Interviewer: A lone tyrosine stands out in this site, the only aromatic residue among aliphatic and charged neighbours. It belongs to a bacterial DUF433 domain-containing protein, and the binder is a 92-residue minibinder.

The target sequence is MPAVQTGYEHISLDDRKVPIIAGTTMKVVELVQEKIAYGWSAEELHFQHPSLTLGQIYSALAYYADHHDEFDGKIEKVMESVDAMRRSAGPSPLLQRLKAKGLL

The starting binder is MSEEELLEKLKKMVKLLLDFLPPDLRKIFEQVAEDADVKDFLDLFFFFYEYFRSKGMKKEAVKVLPSIFKFRKEAKEFGGDYSEIFKFIDDQ

Backbone model:
């Protein structure tokens, strides 16, 4: 799989130009989303991903900080994809059960 | 990881999202999560996502996405086939 250097030792671009942690399948955006959602520090991210080193994690966070607007755009595209999929999906079985019980 | 360990992780993920719900819904979904099977958690995460989107709570909707990704990575072994959904997400 070809990888493109980014100037960040542990960060490369995959064949679709997606920033990843080099030598893994971990996308930088995956770590960033966890940091944003859970408020996790780099050490907590390391605890949650023991196969990664702190160096890899800090490099991903630094790459995100330097490319913040690009990552915001990627997150928006993910949300658009989820919205589209949910519009085409059938009714939620759990939600239907809750409505039938009068809880919603 | 065992199904029981996964279930506890999923409950913890739901707990992180409950604070963003109004009190009546928080009470309902706290109990729903306590009684849920693993396969119910994807429906729960999509409910939270769609609720936050419907209220214009974009930042809160973004906070649901890691739970959906983690469910995909960790619940795959327990019989869910969500490959079509996650294929679109993985391409972003």
């Amino acid at each position: 799989m070809p990888a493109v250097q980014t100037g960040y030792e542990h960060i490369s671009l995959d064949d679709r130009k997606v920033p990843i942690i080099a030598g893994t399948t971990m996308k930088v955006v995956e770590l960033v989303q966890e940091k944003i959602a859970y408020g996790w520090s780099a050490e907590e991210l390391h605890f949650q991903h023991p196969s990664l080193t702190l160096g890899q994690i800090y490099s991903a966070l630094a790459y995100y900080a330097d490319h913040h607007d690009e990552f915001d755009g990627k997150i928006e595209k993910v949300m658009e994809s989820v919205d589209a999929m949910r519009r085409s999906a059938g009714p939620s079985p759990l939600l239907q059960r809750l409505k039938a019980k009068g809880l919603l | 990881m065992s199904e029981e360990e996964l279930l506890e992780k999923l409950k913890k993920m739901v707990k992180l999202l409950l604070d963003f719900l109004p009190p009546d819904l928080r009470k309902i979904f706290e109990q729903v999560a306590e009684d849920a099977d693993v396969k119910d958690f994807l429906d729960l995460f999509f409910f939270f996502y769609e609720y936050f989107r419907s209220k214009g709570m974009k930042k809160e909707a973004v906070k649901v996405l890691p739970s959906i990704f983690k469910f995909r990575k960790e619940a795959k072994e327990f019989g869910g086939d969500y490959s079509e959904i996650f294929k679109f997400i993985d391409d972003q």

How should we read the outcomes?

Designer: As predictions: every structure and binding result here is computed, and none is measured. Each round edits the binder and is compared with the current lead, initially the starting design.

Interviewer: We begin in binder helix 3 with p.Asp43Leu and p.Tyr49Phe. Asp43 hydrogen-bonds to target Ser92 and the Leu94 backbone. Tyr49 lies against target Met79, Val82 and Asp83, hydrogen-bonding to Asp83 and the Met79 backbone.

Designer: The pair is predicted to be severely damaging, and no reliable pose emerges. Both edits remove hydrogen-bonding groups, but their effects cannot be separated.

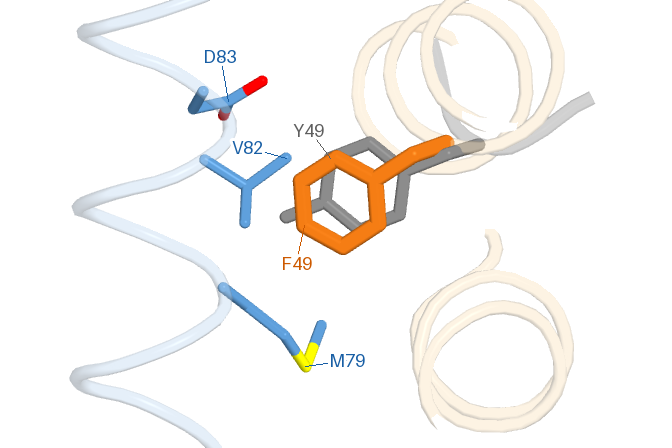
The p.Tyr49Phe edit beside target Met79, Val82 and Asp83, with the old side chain gray, the new one orange and target residues blue. Here and below, any dashes link polar atoms that lie close in one sampled model; the text goes by what most predictions agree on, which may be fewer bonds.

Interviewer: What about p.Asp40Glu, p.Tyr49Phe, p.Leu65Val and p.Ser67Val? Asp40 forms a salt bridge with target Arg97, while in helix 4 Leu65 meets target Val78 and Ser67 grazes target Tyr38.

Designer: They are predicted to weaken binding, leaving the binder's placement uncertain. Valine favors helices less than leucine does, which might contribute.

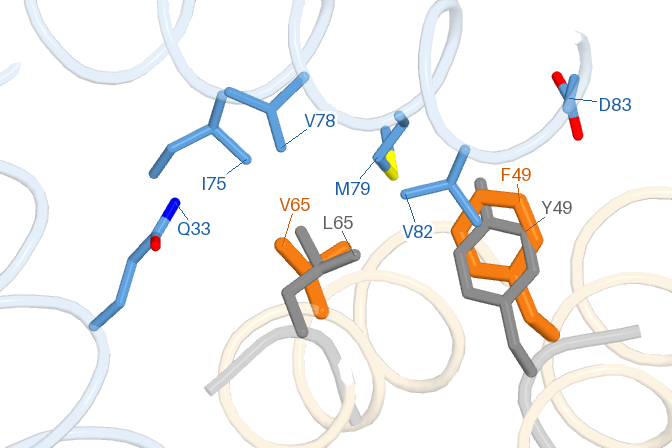
The p.Tyr49Phe and p.Leu65Val edits near target Val78, Met79, Val82 and Asp83.

Interviewer: Next are p.Ser67Asn and p.Phe69Ile. Ser67 only brushes target Tyr38, as Phe69 does target Gln33 and Val78.

Designer: These are predicted to be damaging, with no dependable complex. Such faint original contacts don't explain the loss.

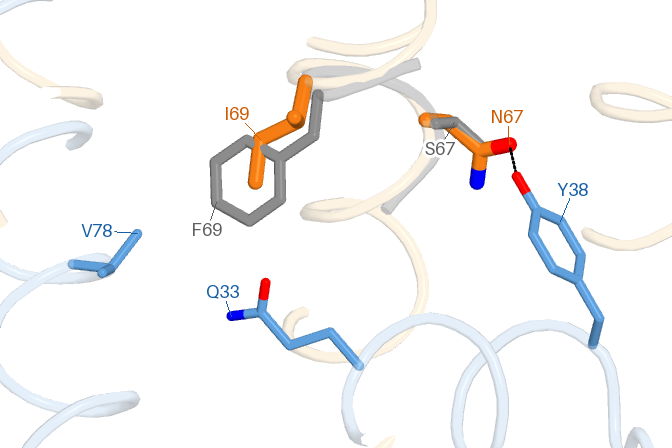
The p.Phe69Ile and p.Ser67Asn edits with target Gln33, Tyr38 and Val78.

Interviewer: Now p.Asp43Leu and p.Tyr49Phe join p.Pro66Asp and p.Ile89Lys. Pro66 rests against target Gln33, Glu34, Ala37 and Tyr38, and the loop residue Ile89 against target Val78.

Designer: This set is predicted to weaken binding, and its pose is unresolved. Besides removing hydrogen-bonding groups, it may bring an acid unfavorably close to target Glu34.

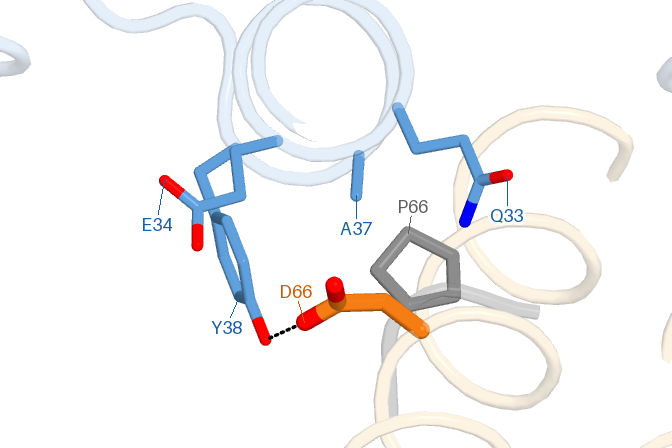
The p.Pro66Asp edit facing target Gln33, Glu34, Ala37 and Tyr38.

Interviewer: How do p.Lys58Tyr, p.Lys73His and p.Gln92Glu fare? Lys58 pairs with target Glu76 and touches Met79, Lys73 skims target Met26, and Gln92 leans on target Lys77 and Val78.

Designer: They are predicted to be tolerated, without displacing the current lead. Tyr58 keeps target Met79, His73 has no stable partner, and Glu92 just reaches target Lys77. Binder Leu65 also gains Met79, perhaps offsetting the lost contacts.

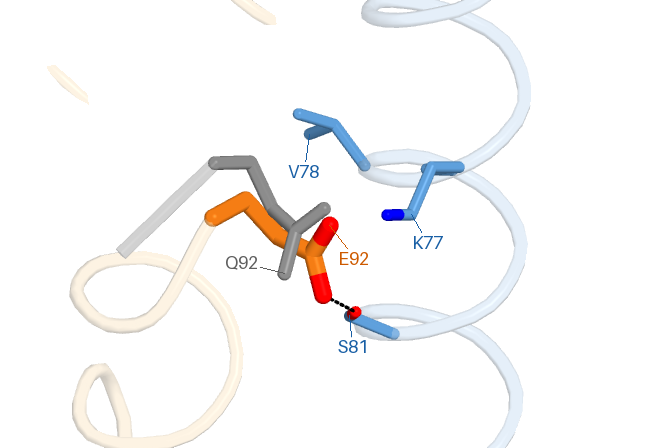
The p.Gln92Glu edit near target Lys77, Val78 and Ser81.

Interviewer: Take p.Tyr49Phe with p.Glu50Gln and p.Gln92Asn. Glu50 makes a salt bridge to target Arg86, while Tyr49 and Gln92 have their original contacts.

Designer: Together they are predicted to be damaging. The pose is too uncertain to read, though giving up both a charge pair and the tyrosine hydroxyl could be costly.

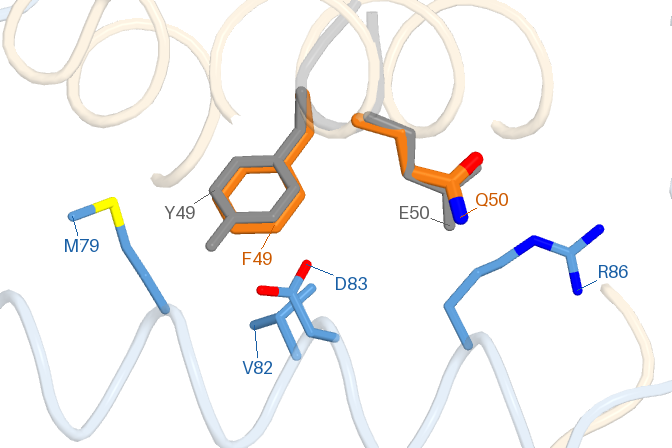
The p.Tyr49Phe and p.Glu50Gln edits with target Met79, Val82, Asp83 and Arg86.

Interviewer: And p.Arg53Tyr with p.Asp90Asn? Arg53 lies along target Met79 and pairs with Asp83; the Asp90 backbone hydrogen-bonds to target Lys27.

Designer: The model predicts weaker binding and offers no trustworthy arrangement. Tyrosine cannot supply arginine's positive charge, a plausible cause, since asparagine could still make the backbone bond.

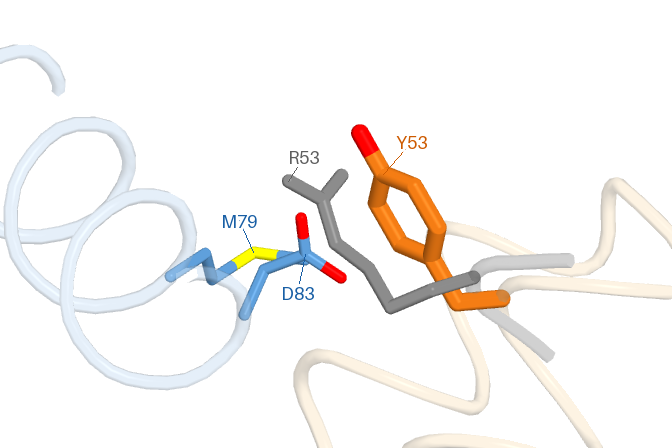
The p.Arg53Tyr edit beside target Met79 and Asp83.

Interviewer: Then comes p.Asp43Leu with p.Pro66Thr and p.Phe69Thr, changing the hydrogen bonds around target Ser92 and the contacts around target Gln33.

Designer: They are predicted to be damaging, with no settled pose. Every set containing Leu43 has lost ground, suggesting that the aspartate matters, although it never changes alone.

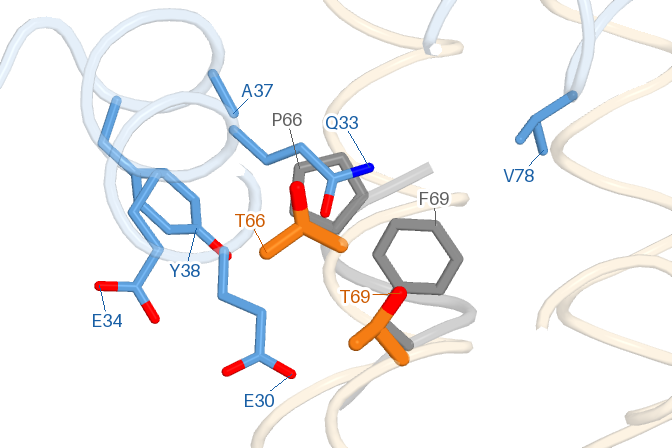
The p.Pro66Thr and p.Phe69Thr edits near target Gln33, Glu34, Tyr38 and Val78.

Interviewer: What of p.Ile28Thr and p.Pro66Leu? Ile28, in helix 2, touches target Leu103, and Pro66 still sits by target Gln33, Glu34, Ala37 and Tyr38.

Designer: These are predicted to strengthen binding, and both enter the current lead. Thr28 retains target Leu103, while Leu66 meets target Gln33 and Ile36. Leucine may steady helix 4 and offer more nonpolar surface than proline, aspartate or threonine, though its share of the gain is unknown.

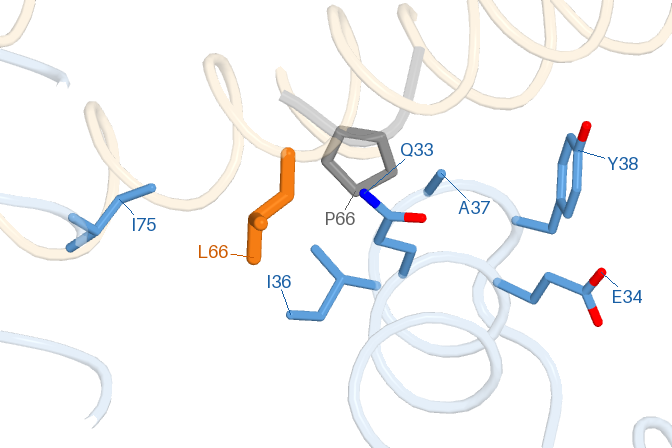
The p.Pro66Leu edit among target Gln33, Glu34, Ile36, Ala37 and Tyr38.

Interviewer: On that background come p.Phe46Leu, p.Phe47Tyr and p.Val62Leu. On the target, Phe46 contacts Val82 and Arg86, Phe47 contacts Leu95, and Val62 contacts Ile75 and Met79.

Designer: The trio is predicted to be advantageous and is carried forward. Leu46 keeps target Arg86, and Tyr47 keeps Leu95. Leu62 adds target Gln33, Ile36 and Ala37 to its old partners, so its extra length probably helps span the target helices there.

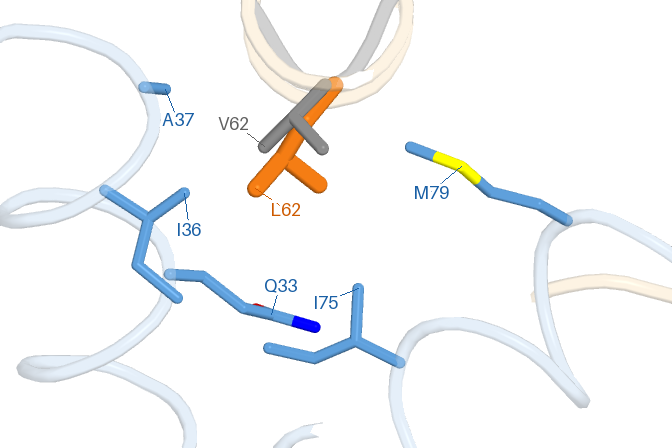
The p.Val62Leu edit with target Gln33, Ile36, Ala37, Ile75 and Met79, the old binder overlaid on the new pose.

Interviewer: Consider p.Arg53Asn and p.Phe88Tyr. Arg53 now pairs with target Glu76 and Asp83 while touching Met79, and the loop residue Phe88 rests on target Met85.

Designer: Binding is predicted to weaken. Asn53 hardly reaches target Asp83, Tyr88 shifts to target Ala84, and binder Asp40 and Asp43 lose target Arg97 and Leu94 respectively. As with tyrosine at 53, the missing positive charge is a likely factor.

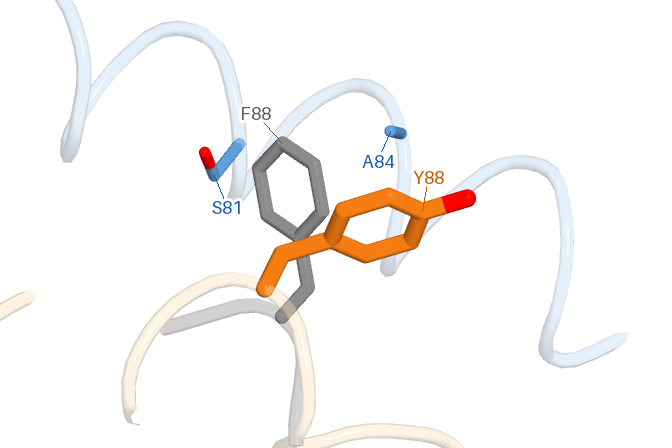
The p.Phe88Tyr edit near target Ser81 and Ala84, the old binder overlaid on the new pose.

Interviewer: What happens with p.Glu50His and p.Lys63Gln? Glu50 has its salt bridge to target Arg86, and Lys63 lies against target Ala37 and Tyr38.

Designer: They are predicted to be tolerated, and the current lead stays. His50 nestles against target Val82 and Arg86, while Gln63 keeps its neighbours and hydrogen-bonds to the target Ala37 backbone. The Arg86 salt bridge seems dispensable in this combination.

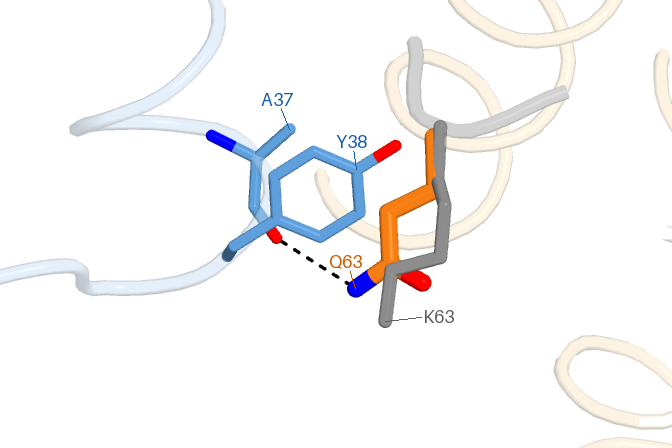
The p.Lys63Gln edit beside target Ala37 and Tyr38.

Interviewer: Next, p.Asp43Ser and p.Phe88Glu. Asp43 still bonds to target Ser92 and the Leu94 backbone, and Phe88 covers target Met85.

Designer: This pair is predicted to be damaging. Ser43 keeps the bond to target Ser92 and touches Leu94 but loses the backbone bond, while Glu88 merely grazes target Ser81 and Met85. Either the shorter reach or the lost hydrophobic cover could be responsible.

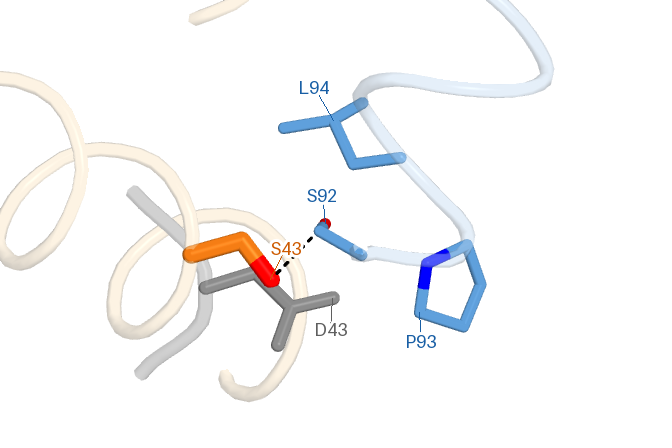
The p.Asp43Ser edit with target Ser92, Pro93 and Leu94.

Interviewer: Now p.Tyr49Phe is paired with p.Lys63Gln. Tyr49 touches target Val82 and bonds to Asp83 and the Met79 backbone; Lys63 flanks target Ala37 and Tyr38.

Designer: The combination is predicted to strengthen binding and becomes the current lead. Phe49 lies on target Met79 and Val82, and Gln63 again bonds to the target Ala37 backbone. A plain ring appears to suit this nonpolar patch, so the earlier losses with Phe49 may reflect its companion edits or the older background.

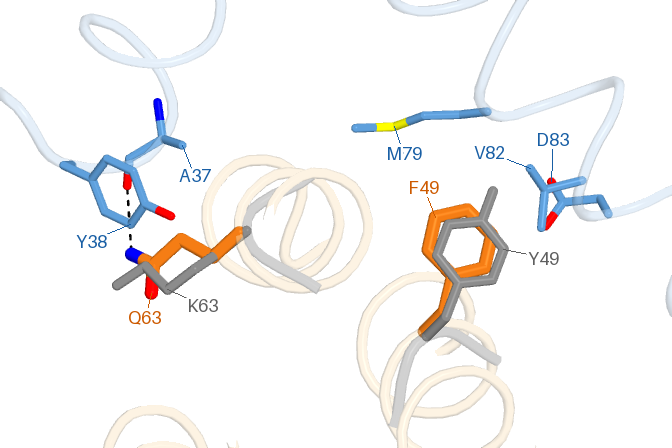
The p.Tyr49Phe and p.Lys63Gln edits with target Ala37, Tyr38, Met79, Val82 and Asp83.

Interviewer: How about p.Leu25Ile and p.Phe29Lys in helix 2? Leu25 brushes target Leu104, and Phe29 sits against target Leu98 and Leu104.

Designer: They are predicted to weaken binding. Ile25 gains a firmer contact with target Leu104, but Lys29 finds no lasting partner, and binder Val32 loses target Leu94. A charged side chain probably suits this leucine cluster poorly.

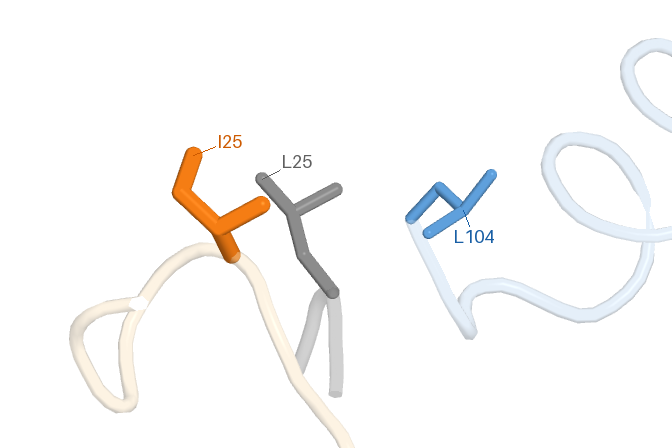
The p.Leu25Ile edit beside target Leu104, the old binder overlaid on the new pose.

Interviewer: Then p.Phe49Leu, p.Ile89Met and p.Gln92Phe. Phe49 spans target Met79 and Val82, Ile89 skims target Met85, and Gln92 has no consistent contact.

Designer: The set is predicted to be damaging. Phe92 reaches target Lys74, Lys77 and Val78, and the Met89 backbone bonds to target Lys27. However, Leu49 loses target Met79, and binder Asp40 and Asp43 let go of target Arg97 and Leu94. The tail's gains apparently fail to compensate.

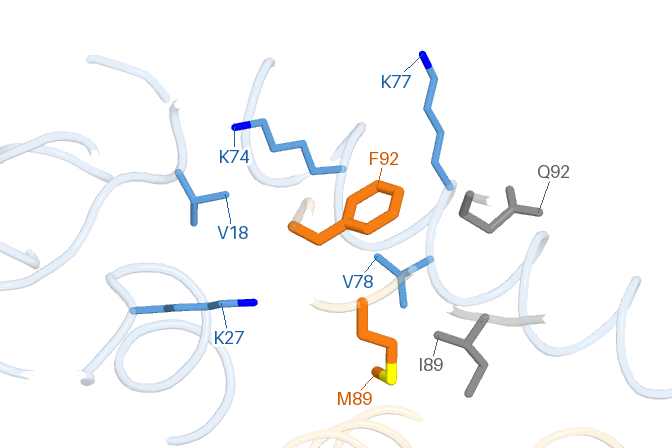
The p.Gln92Phe and p.Ile89Met edits near target Lys27, Lys74, Lys77 and Val78, the old binder overlaid on the new pose.

Interviewer: What about p.Phe29Val, p.Glu50Pro, p.Gln63Ser and p.Phe88Tyr? On the target, Phe29 meets Leu98 and Leu104, Glu50 pairs with Arg86, Gln63 holds Ala37 and Tyr38, and Phe88 touches Met85.

Designer: They are predicted to weaken binding sharply. Val29 loses the leucines, Ser63 scarcely reaches its partners, and Pro50 touches target Arg86 without a salt bridge, though Tyr88 hydrogen-bonds to target Ser81. Shorter side chains and a proline within helix 3 may all contribute.

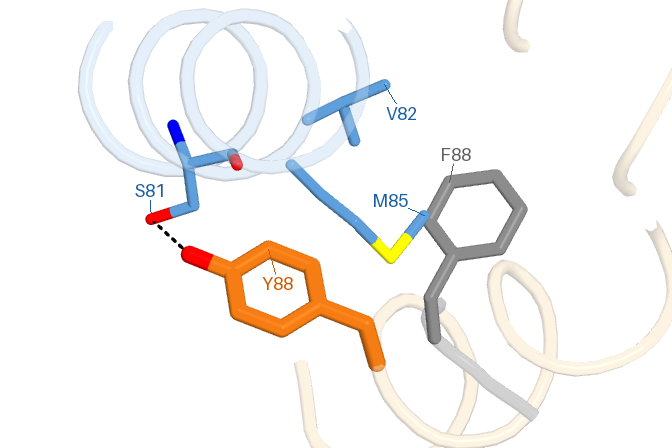
The p.Phe88Tyr edit with target Ser81, Val82 and Met85, the old binder overlaid on the new pose.

Interviewer: And p.Gln63Arg with p.Phe88Leu, again at the positions facing target Ala37, Tyr38 and Met85?

Designer: These are predicted to be tolerated, leaving the current lead unchanged. Arg63 preserves the bond to the target Ala37 backbone and the Tyr38 contact, so a long hydrogen-bond donor may suffice. Leu88 moves to target Ser81, while binder Ile85 picks up target Met85.

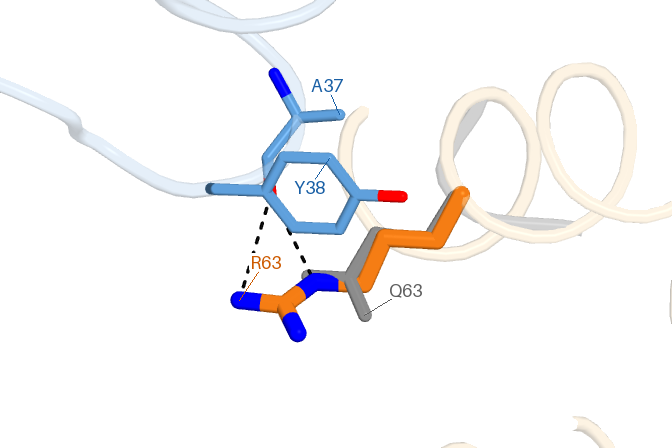
The p.Gln63Arg edit beside target Ala37 and Tyr38.

Interviewer: Now p.Lys58Tyr, p.Ser83Met, p.Ile89Glu and p.Asp90Val. Lys58 grazes target Met79 and Ile89 target Met85, while binder Ser83 and Asp90 have no stable partners.

Designer: This set is predicted to be advantageous and is kept. Tyr58 settles against target Met79, and Val90 against target Ser81 and Val82; binder Met83 and Glu89 make no lasting contact. Binder Gln92 gains target Glu30 and Gln33. Added nonpolar contact may outweigh the loss of Asp43's bond to the target Leu94 backbone, but Tyr58 appeared earlier without a net gain and cannot take sole credit.

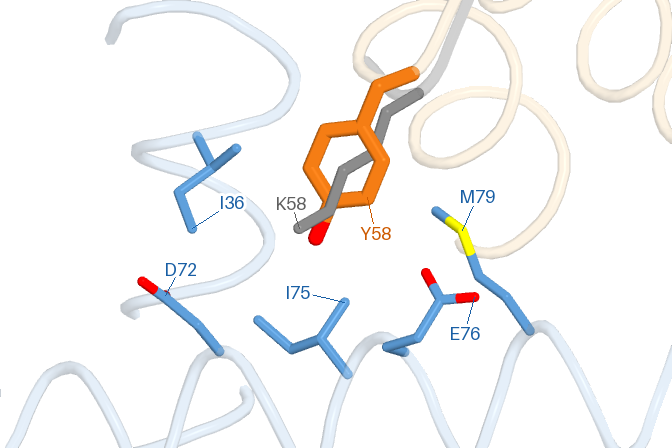
The p.Lys58Tyr edit near target Ile36, Ile75, Glu76 and Met79.

Interviewer: Which design comes out best overall?

Designer: That one, with a confidently modelled interface and much stronger predicted binding than the start.

Its sequence is MSEEELLEKLKKMVKLLLDFLPPDLRKTFEQVAEDADVKDFLDLFLYFFEYFRSKGMYKEALQVLLSIFKFRKEAKEFGGDYMEIFKFEVDQ

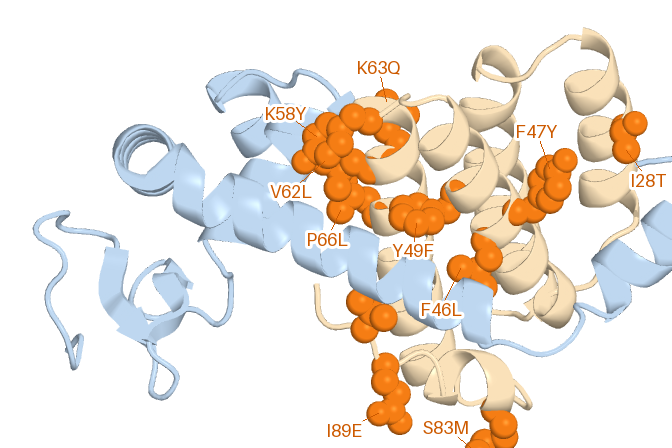
The final complex, with the target pale blue, the binder pale orange and side chains differing from the start as orange spheres.

Interviewer: So what does this target want from a binder?

Designer: The predictions favor broad hydrophobic cover with selected polar anchors. Binder Phe49, Tyr58, Leu62, Leu65 and Val90 cover the target's Val78, Met79 and Val82, while Leu62 and Leu66 reach the helix bearing target Gln33 and Tyr38. Binder Phe29, Val32, Leu44 and Tyr47 engage the target's Leu94, Leu95, Leu98 and Leu104.

For anchors, they favor binder Asp40 by target Arg97, Asp43 by target Ser92, Arg53 between target Glu76 and Asp83, and glutamine or arginine at 63 for the target Ala37 backbone. Glutamate or histidine at 50 can face target Arg86.

They disfavor small or charged residues at binder position 29, replacing Asp43 or Arg53, proline at 50, and trading central contacts for contacts in the tail. Because the edits always come in groups, each of these preferences remains an inference.